# A Minibinder for Damage-Inducible Protein DinB

The target is the damage-inducible protein DinB from Bacillales.

Target sequence: MFTSRQEFIEEWKQESQATEKILQTLTDESLSQEIAPGYNYLGGLGWHITVALHTMLAQTGLNFQHPPHVETIPESASEIASDYRNTSDSMLKAIQEQWTEETLNETREFFGNEVPVHAVLRTLIQHQAHHRGQMTVLMRQAGLNVPGVYGPSKEEWANMHSLG

The binder is a helical miniprotein of 89 residues.

Starting sequence: SNEQDRENRALIKQFARDLKKAGSRAEMKRVRKKYIAKLKKVYRKYPKKARRELKAAGKSKKEVAEGVKAARDKGPNAMLIITFIYREQ

Co-folded model of the target and the binder:
Amino acid sequence: MFTSRQEFIEEWKQESQATEKILQTLTDESLSQEIAPGYNYLGGLGWHITVALHTMLAQTGLNFQHPPHVETIPESASEIASDYRNTSDSMLKAIQEQWTEETLNETREFFGNEVPVHAVLRTLIQHQAHHRGQMTVLMRQAGLNVPGVYGPSKEEWANMHSLG
Amino acid sequence: SNEQDRENRALIKQFARDLKKAGSRAEMKRVRKKYIAKLKKVYRKYPKKARRELKAAGKSKKEVAEGVKAARDKGPNAMLIITFIYREQ
């Protein structure tokens, strides 16, 4: 349970940095990588994480910049990464300006349920981690080097041990 | 307004029920398009209503502009919510 805005901001910076590394690794060609025909694909998951950031926090009453392309998914990998960073930065600025410490314990309607704001923040991080895990599998299948999330990747570990 | 929020929530709930009943991805896409169009009608209606009501109540130009902007900002949020629900399917 988050007990202060600063506690969330510190964890979010770590979580969002991991997501940014993943999004920055994507290529335009890789965006079409699917698990199976007609199922979730890499570009769609990256955009879903970006949209979900705004969708979840806007339901708390927070006013901040929504991502562009409300109805479509960008075809540019760099645009997906840029829109995520811009939306994340806007959210953090808005939390600092619009919330008090008491806000975290206030309730909001969140997908039809009454929940405290701190629970929305936990759901945001867990949801992002879930879809980020799906993305790393697809990235391997697309032939991309997968950056580390909660520890070094195989490639990062090999580089660390090859440096003498 | 509270009325706009209630109408948006009602449409989102109806969308979720219709999406659950959809038997194919093509039908799911049609359901999403239907509810995006319905939300766009609400989006166009409430800024106009806010302007008329705030002017009739004798509010300043600044107060009217702020009320209209607040109504306009709710449209994209509602459309993002149904897009999120759609993509979790």

The site on DinB is built mainly from helices and loops. His48, His127 and His131 form a polar cluster beside a largely nonpolar surface of Val51, Ala52, Thr55, Met56 and Phe111, bordered by a loop running from His66 to Glu71. The starting binder, our first working design, meets this site chiefly through Leu80, Ile81, Phe84, Arg87 and Glu88 of its third helix.

All structures and binding effects described here are computed rather than measured.

## K40R/I81Y/I85M/E88Y

Given K40R/I81Y/I85M/E88Y, the model would expect diminished binding. In the starting binder, Lys40 on helix 2 forms a salt bridge with DinB's Glu71. On helix 3, Ile81 rests against target Thr55 and Gln59, Ile85 grazes Phe111, and Glu88 hydrogen-bonds to the histidine cluster. The variant cannot be placed reliably on the target, and no single mutation can be blamed. It is set aside.

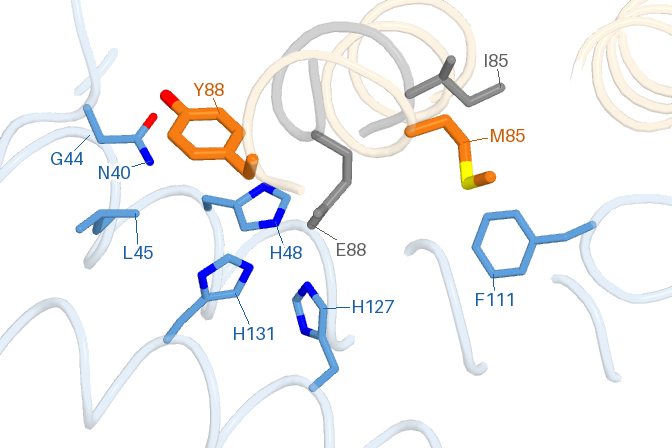
E88Y and I85M with target Asn40, His48, Phe111, His127 and His131; old side chains are gray, new ones orange and target residues blue. Throughout, dashed lines are the polar contacts of just the one model drawn; the discussion ignores those that don't recur across predictions.

## F84L

Predicted affinity after F84L stands below that of the working design. The binder's Phe84 lies at the center of the site, among target His48, Ala52, Thr55, Met56, Phe111 and His127. With leucine, no dependable binding geometry emerges. Leucine is hydrophobic too, so the size or flatness of the ring probably matters. Phe84 stays.

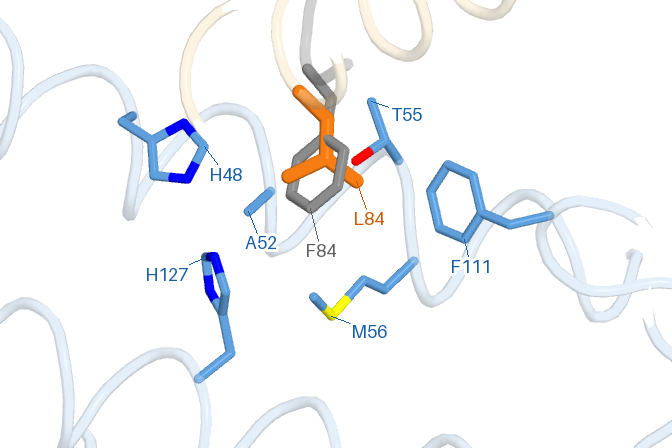
F84L amid target His48, Ala52, Thr55, Met56, Phe111 and His127.

## Q14E

Modelled binding after Q14E is on par with that of the working design. At this position on the binder's first helix, neither glutamine nor glutamate keeps contact with DinB, so the added charge presumably goes unfelt. The mutation is not kept.

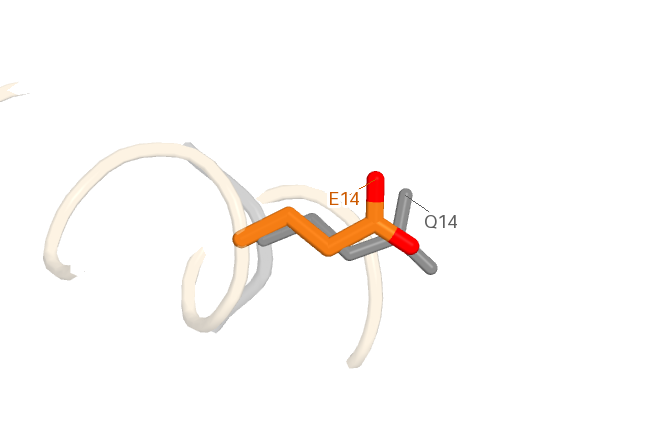
Q14E, with no target residue near enough to be drawn.

## R25Y/K40N/I81S/E88Q

With R25Y/K40N/I81S/E88Q, the binder is predicted to rank below the working design. Every replaced residue has a partner on DinB: Arg25 on helix 2 hydrogen-bonds to the Gly38 backbone, Lys40 pairs with Glu71, Ile81 touches Thr55 and Gln59, and Glu88 engages the histidines. The variant's placement is too uncertain to show which change matters, and the starting design remains in use.

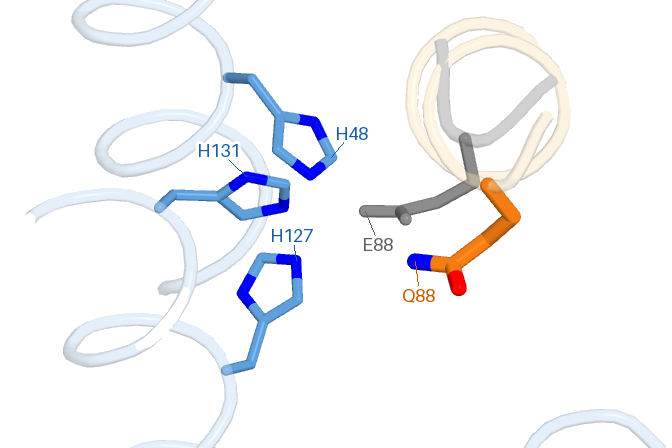
The E88Q mutation of this variant beside target His48, His127 and His131.

## P76Y

Judged against the working design, the P76Y variant's computed hold on the target is far firmer. Pro76, on the binder's third helix, only brushes His66 and Val70 of the DinB loop, whereas tyrosine lies against both. Nearby, binder Leu80 shifts from target Val51 to Thr55. The aromatic ring plausibly covers loop surface that compact proline cannot reach. This variant becomes the working design.

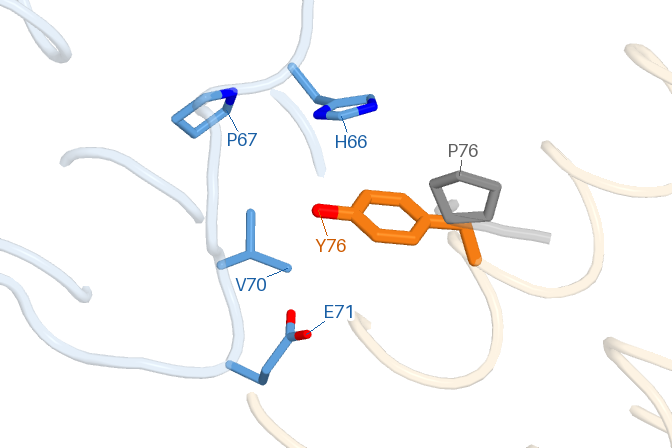
P76Y beside target His66, Pro67, Val70 and Glu71.

## I81L

The predicted affinity of the I81L variant, set against the working design, comes out behind. The binder's Ile81 now touches target Gln59 and Phe111; leucine keeps Phe111 but exchanges Gln59 for Thr55. Binder Leu80 moves from Thr55 back to Val51, and binder Met79 reaches target Val70. Since the two side chains are isomers, the loss suggests a preference of shape. Ile81 is retained.

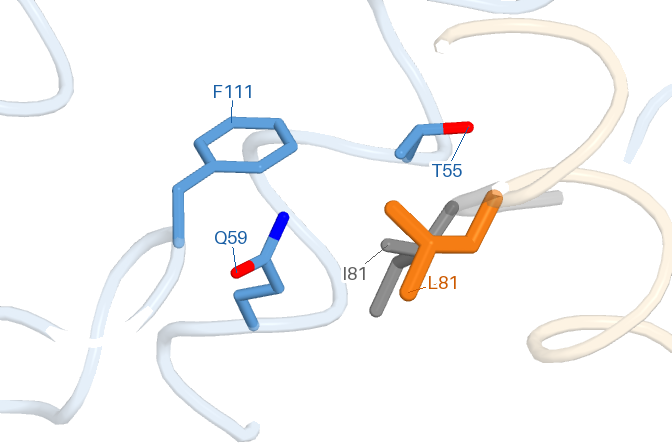
I81L with target Thr55, Gln59 and Phe111.

## F84V

Given F84V, the model would expect weaker binding. Valine keeps target His48, Ala52, Thr55 and Phe111 and adds Val51, but loses Met56 and His127. New contacts from binder Tyr76 to the target's Pro67 backbone, and from binder Ile81 to Thr55, do not compensate. As with leucine, a branched aliphatic group seems a poor substitute for a ring, and Phe84 stays.

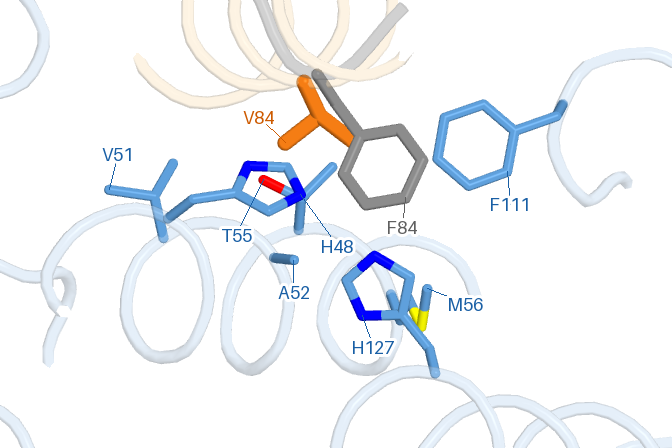
F84V amid target His48, Val51, Ala52, Thr55, Met56, Phe111 and His127.

## E88Q

Computed affinity after E88Q stands far below that of the working design. The binder's Glu88 hydrogen-bonds to target His48, His127 and His131, and with glutamine the model finds no convincing complex. Glutamine has nearly the same size, but lacks the charge and replaces an acceptor oxygen with a donor group. The cluster therefore appears to favor the carboxylate itself, which is retained.

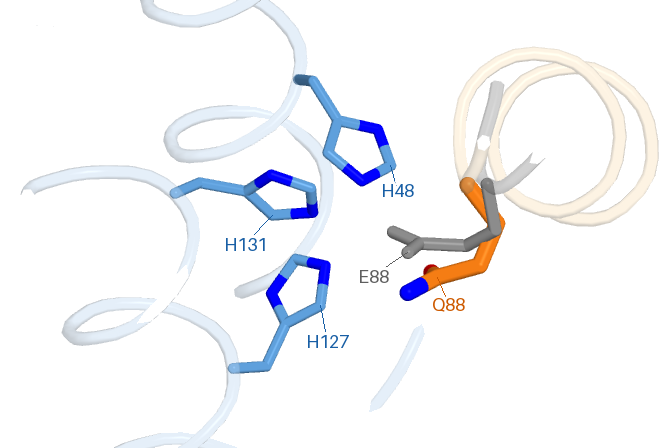
E88Q facing target His48, His127 and His131.

## E88S

Predicted binding after E88S is far worse than that of the working design. Again the binder has no well-defined position on DinB. Serine can form hydrogen bonds, but it is neutral and probably too short to span the target histidines as glutamate does. Glu88 stays.

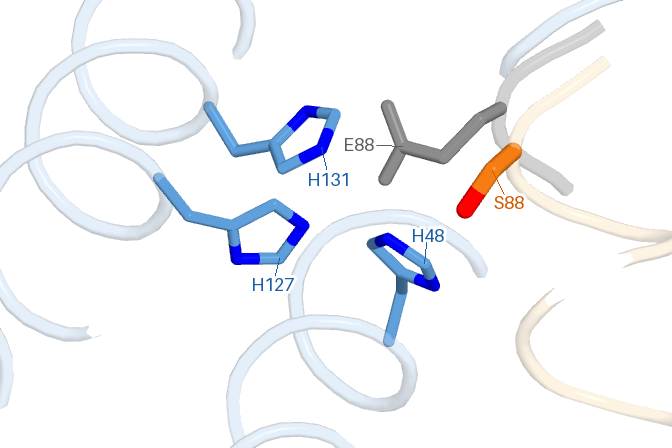
E88S facing target His48, His127 and His131.

## R9K/R25I/Y76D/E88T

With R9K/R25I/Y76D/E88T, the binder is expected to rank far below the working design. Lys9 preserves the salt bridge from helix 1 to target Glu109, and Ile25 touches target Gly38 where arginine lay against Tyr39. Asp76 still meets target His66 and Val70, adding a hydrogen bond to His66. Thr88 loses the bonds to the histidine cluster and scarcely reaches His48.

Neighboring contacts also shift, with binder Ile81 leaving target Phe111. The single mutations at position 88 make the missing glutamate a likely cause, although this variant does not isolate it. None of these mutations is kept.

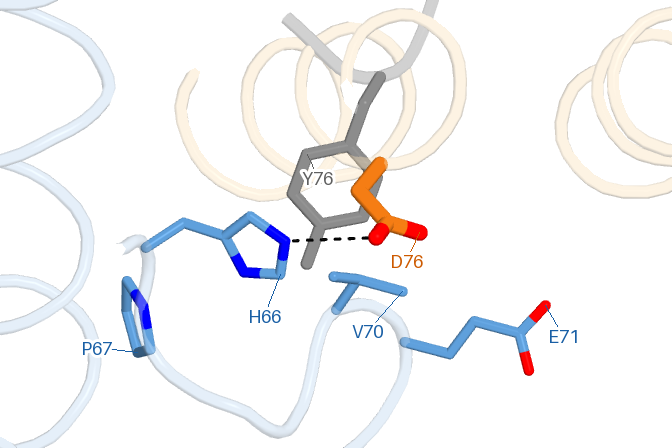
Y76D beside target His66, Pro67, Val70 and Glu71.

## Y76Q/L80S/F84H/R87F

Judged against the working design, the Y76Q/L80S/F84H/R87F variant's modelled hold is firmer. Gln76 gives up tyrosine's contacts with the target loop, and Ser80 keeps target Thr55 but loses Val70. His84, still a flat ring, retains target His48, Phe111 and His127 while leaving Ala52, Thr55 and Met56. Where Arg87 touched target His48 and Ile73, Phe87 settles among Asn40, Gly44, Leu45, His48 and His131.

This broader aromatic contact may outweigh the losses, but the mutations arrive together and none can take the credit alone. All are carried into the working design.

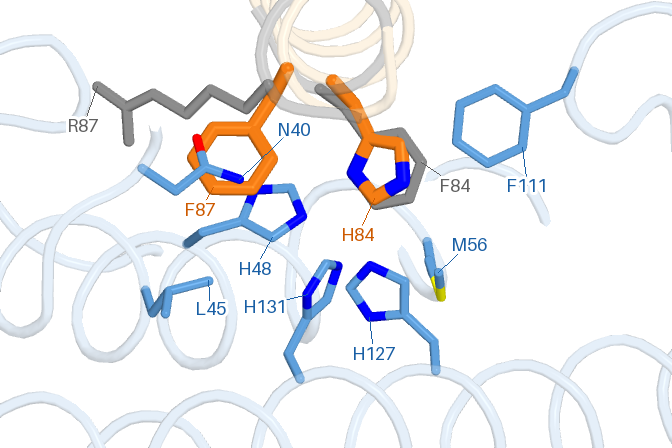
F84H and R87F with target Asn40, Leu45, His48, Met56, Phe111, His127 and His131.

## Q76F

The computed affinity of the Q76F variant, set against the working design, comes out ahead. Glutamine has no lasting contact here, while phenylalanine fits between Val51 and His54 of a target helix and His66, Pro67, His69 and Val70 of the loop. Binder Asp73 gains a hydrogen bond to His66, and binder Asn77 bonds to the His54 backbone and touches target Ala58. As with tyrosine, burying an aromatic ring seems beneficial. Phe76 joins the working design.

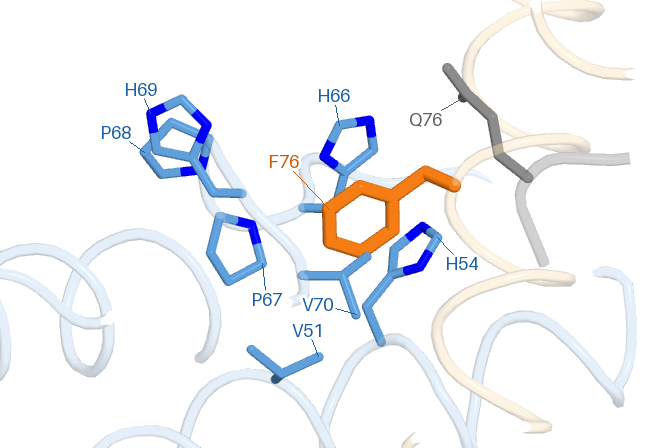
Q76F among target Val51, His54, His66, Pro67, His69 and Val70.

## F76R

Given F76R, the model would expect diminished binding. Arginine contacts and hydrogen-bonds to target His66 but abandons the ring's other partners. The hydrogen bonds from binder Asp73 to His66, and from binder Asn77 to the target backbone at His54 and Thr55, also disappear. A flexible, charged chain apparently fills this recess less well, and Phe76 stays.

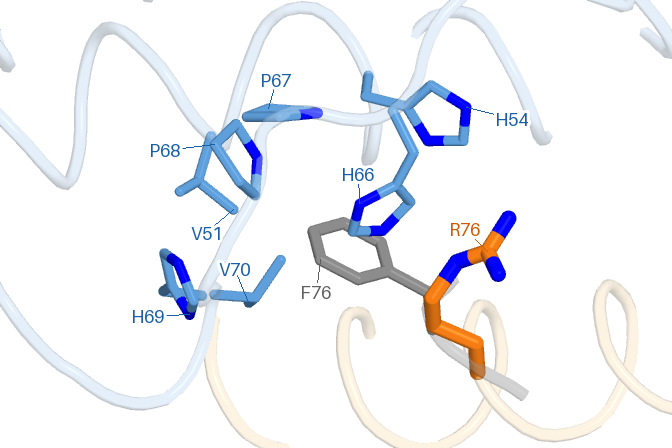
F76R among target Val51, His54, His66, Pro67, His69 and Val70.

## T83I

Predicted affinity after T83I stands level with that of the working design. Thr83, on the binder's third helix, touches target Val70, and isoleucine reaches Glu71 as well. Extra nonpolar surface may offer little beside a charged residue. Threonine is retained.

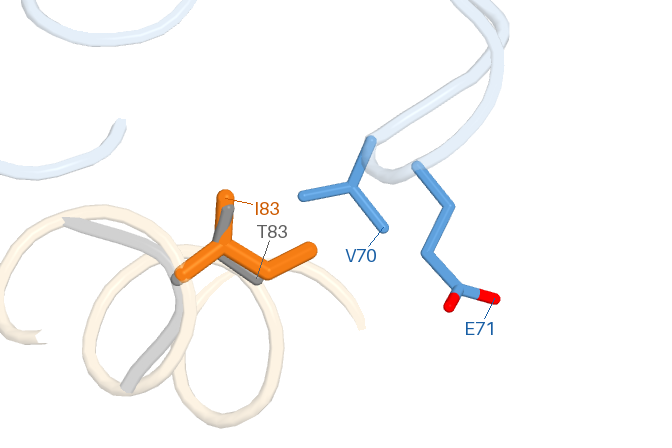
T83I beside target Val70 and Glu71.

## N77Q

Modelled binding after N77Q is on par with that of the working design. The binder's Asn77 hydrogen-bonds to the target backbone at His54 and Thr55; the longer glutamine bonds to the Ala58 backbone instead. Both lean on Ala58, and binder Met79 gains contact with target Val70. The exchange looks roughly even, and Asn77 stays.

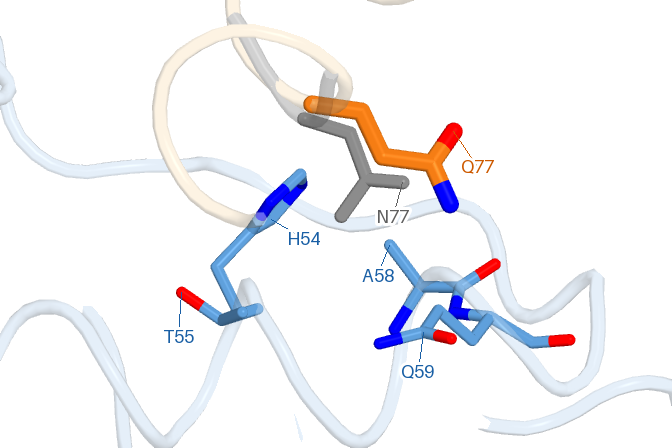
N77Q with target His54, Thr55, Ala58 and Gln59.

## R9A

With R9A, the binder is predicted to rank alongside the working design. Alanine removes the salt bridge to target Glu109 and forms no steady contact in its place. Peripheral ion pairs often contribute little because water competes for both charges, which may apply here. The mutation is not adopted.

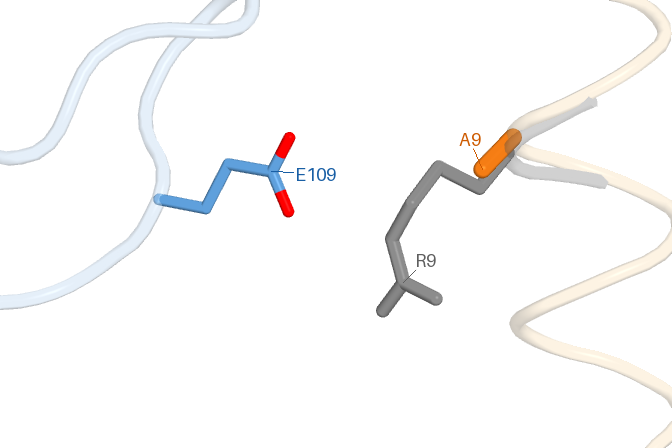
R9A opposite target Glu109.

## The Final Design

The best design overall carries P76F/L80S/F84H/R87F relative to the start. It is predicted to bind far better than the starting binder, and its interface is modelled with confidence.

Final sequence: SNEQDRENRALIKQFARDLKKAGSRAEMKRVRKKYIAKLKKVYRKYPKKARRELKAAGKSKKEVAEGVKAARDKGFNAMSIITHIYFEQ

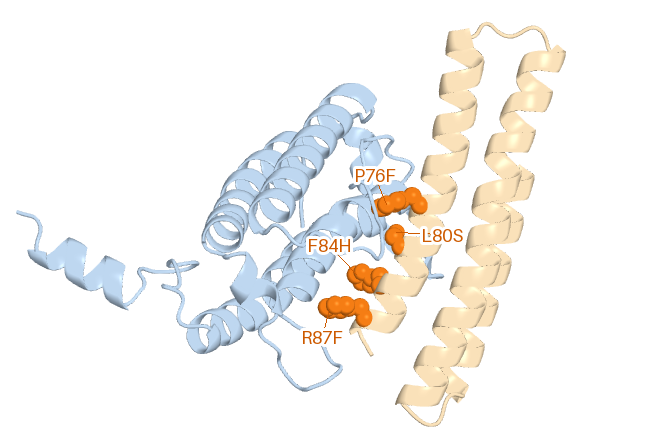
The final complex, with DinB pale blue, the binder pale orange and side chains that differ from the start as orange spheres.

## What DinB Wants from a Binder

The predictions favor an interface carried by the binder's third helix, with glutamate at 88 facing the target's histidine cluster and an aromatic ring at 76 against the His66–Val70 loop. Between them, they favor isoleucine at 81 and a flat ring at 84 that reaches target Phe111 and His127. The binder's His84, Phe87 and Ser80, the last hydrogen-bonded to target Thr55 in the final model, are supported only as a combination.

Binder positions 9, 14, 77 and 83 tolerate the mutations tried. The changes to avoid, according to the predictions, are a neutral residue at 88, leucine or valine at 84, leucine at 81, and arginine in place of the ring at 76.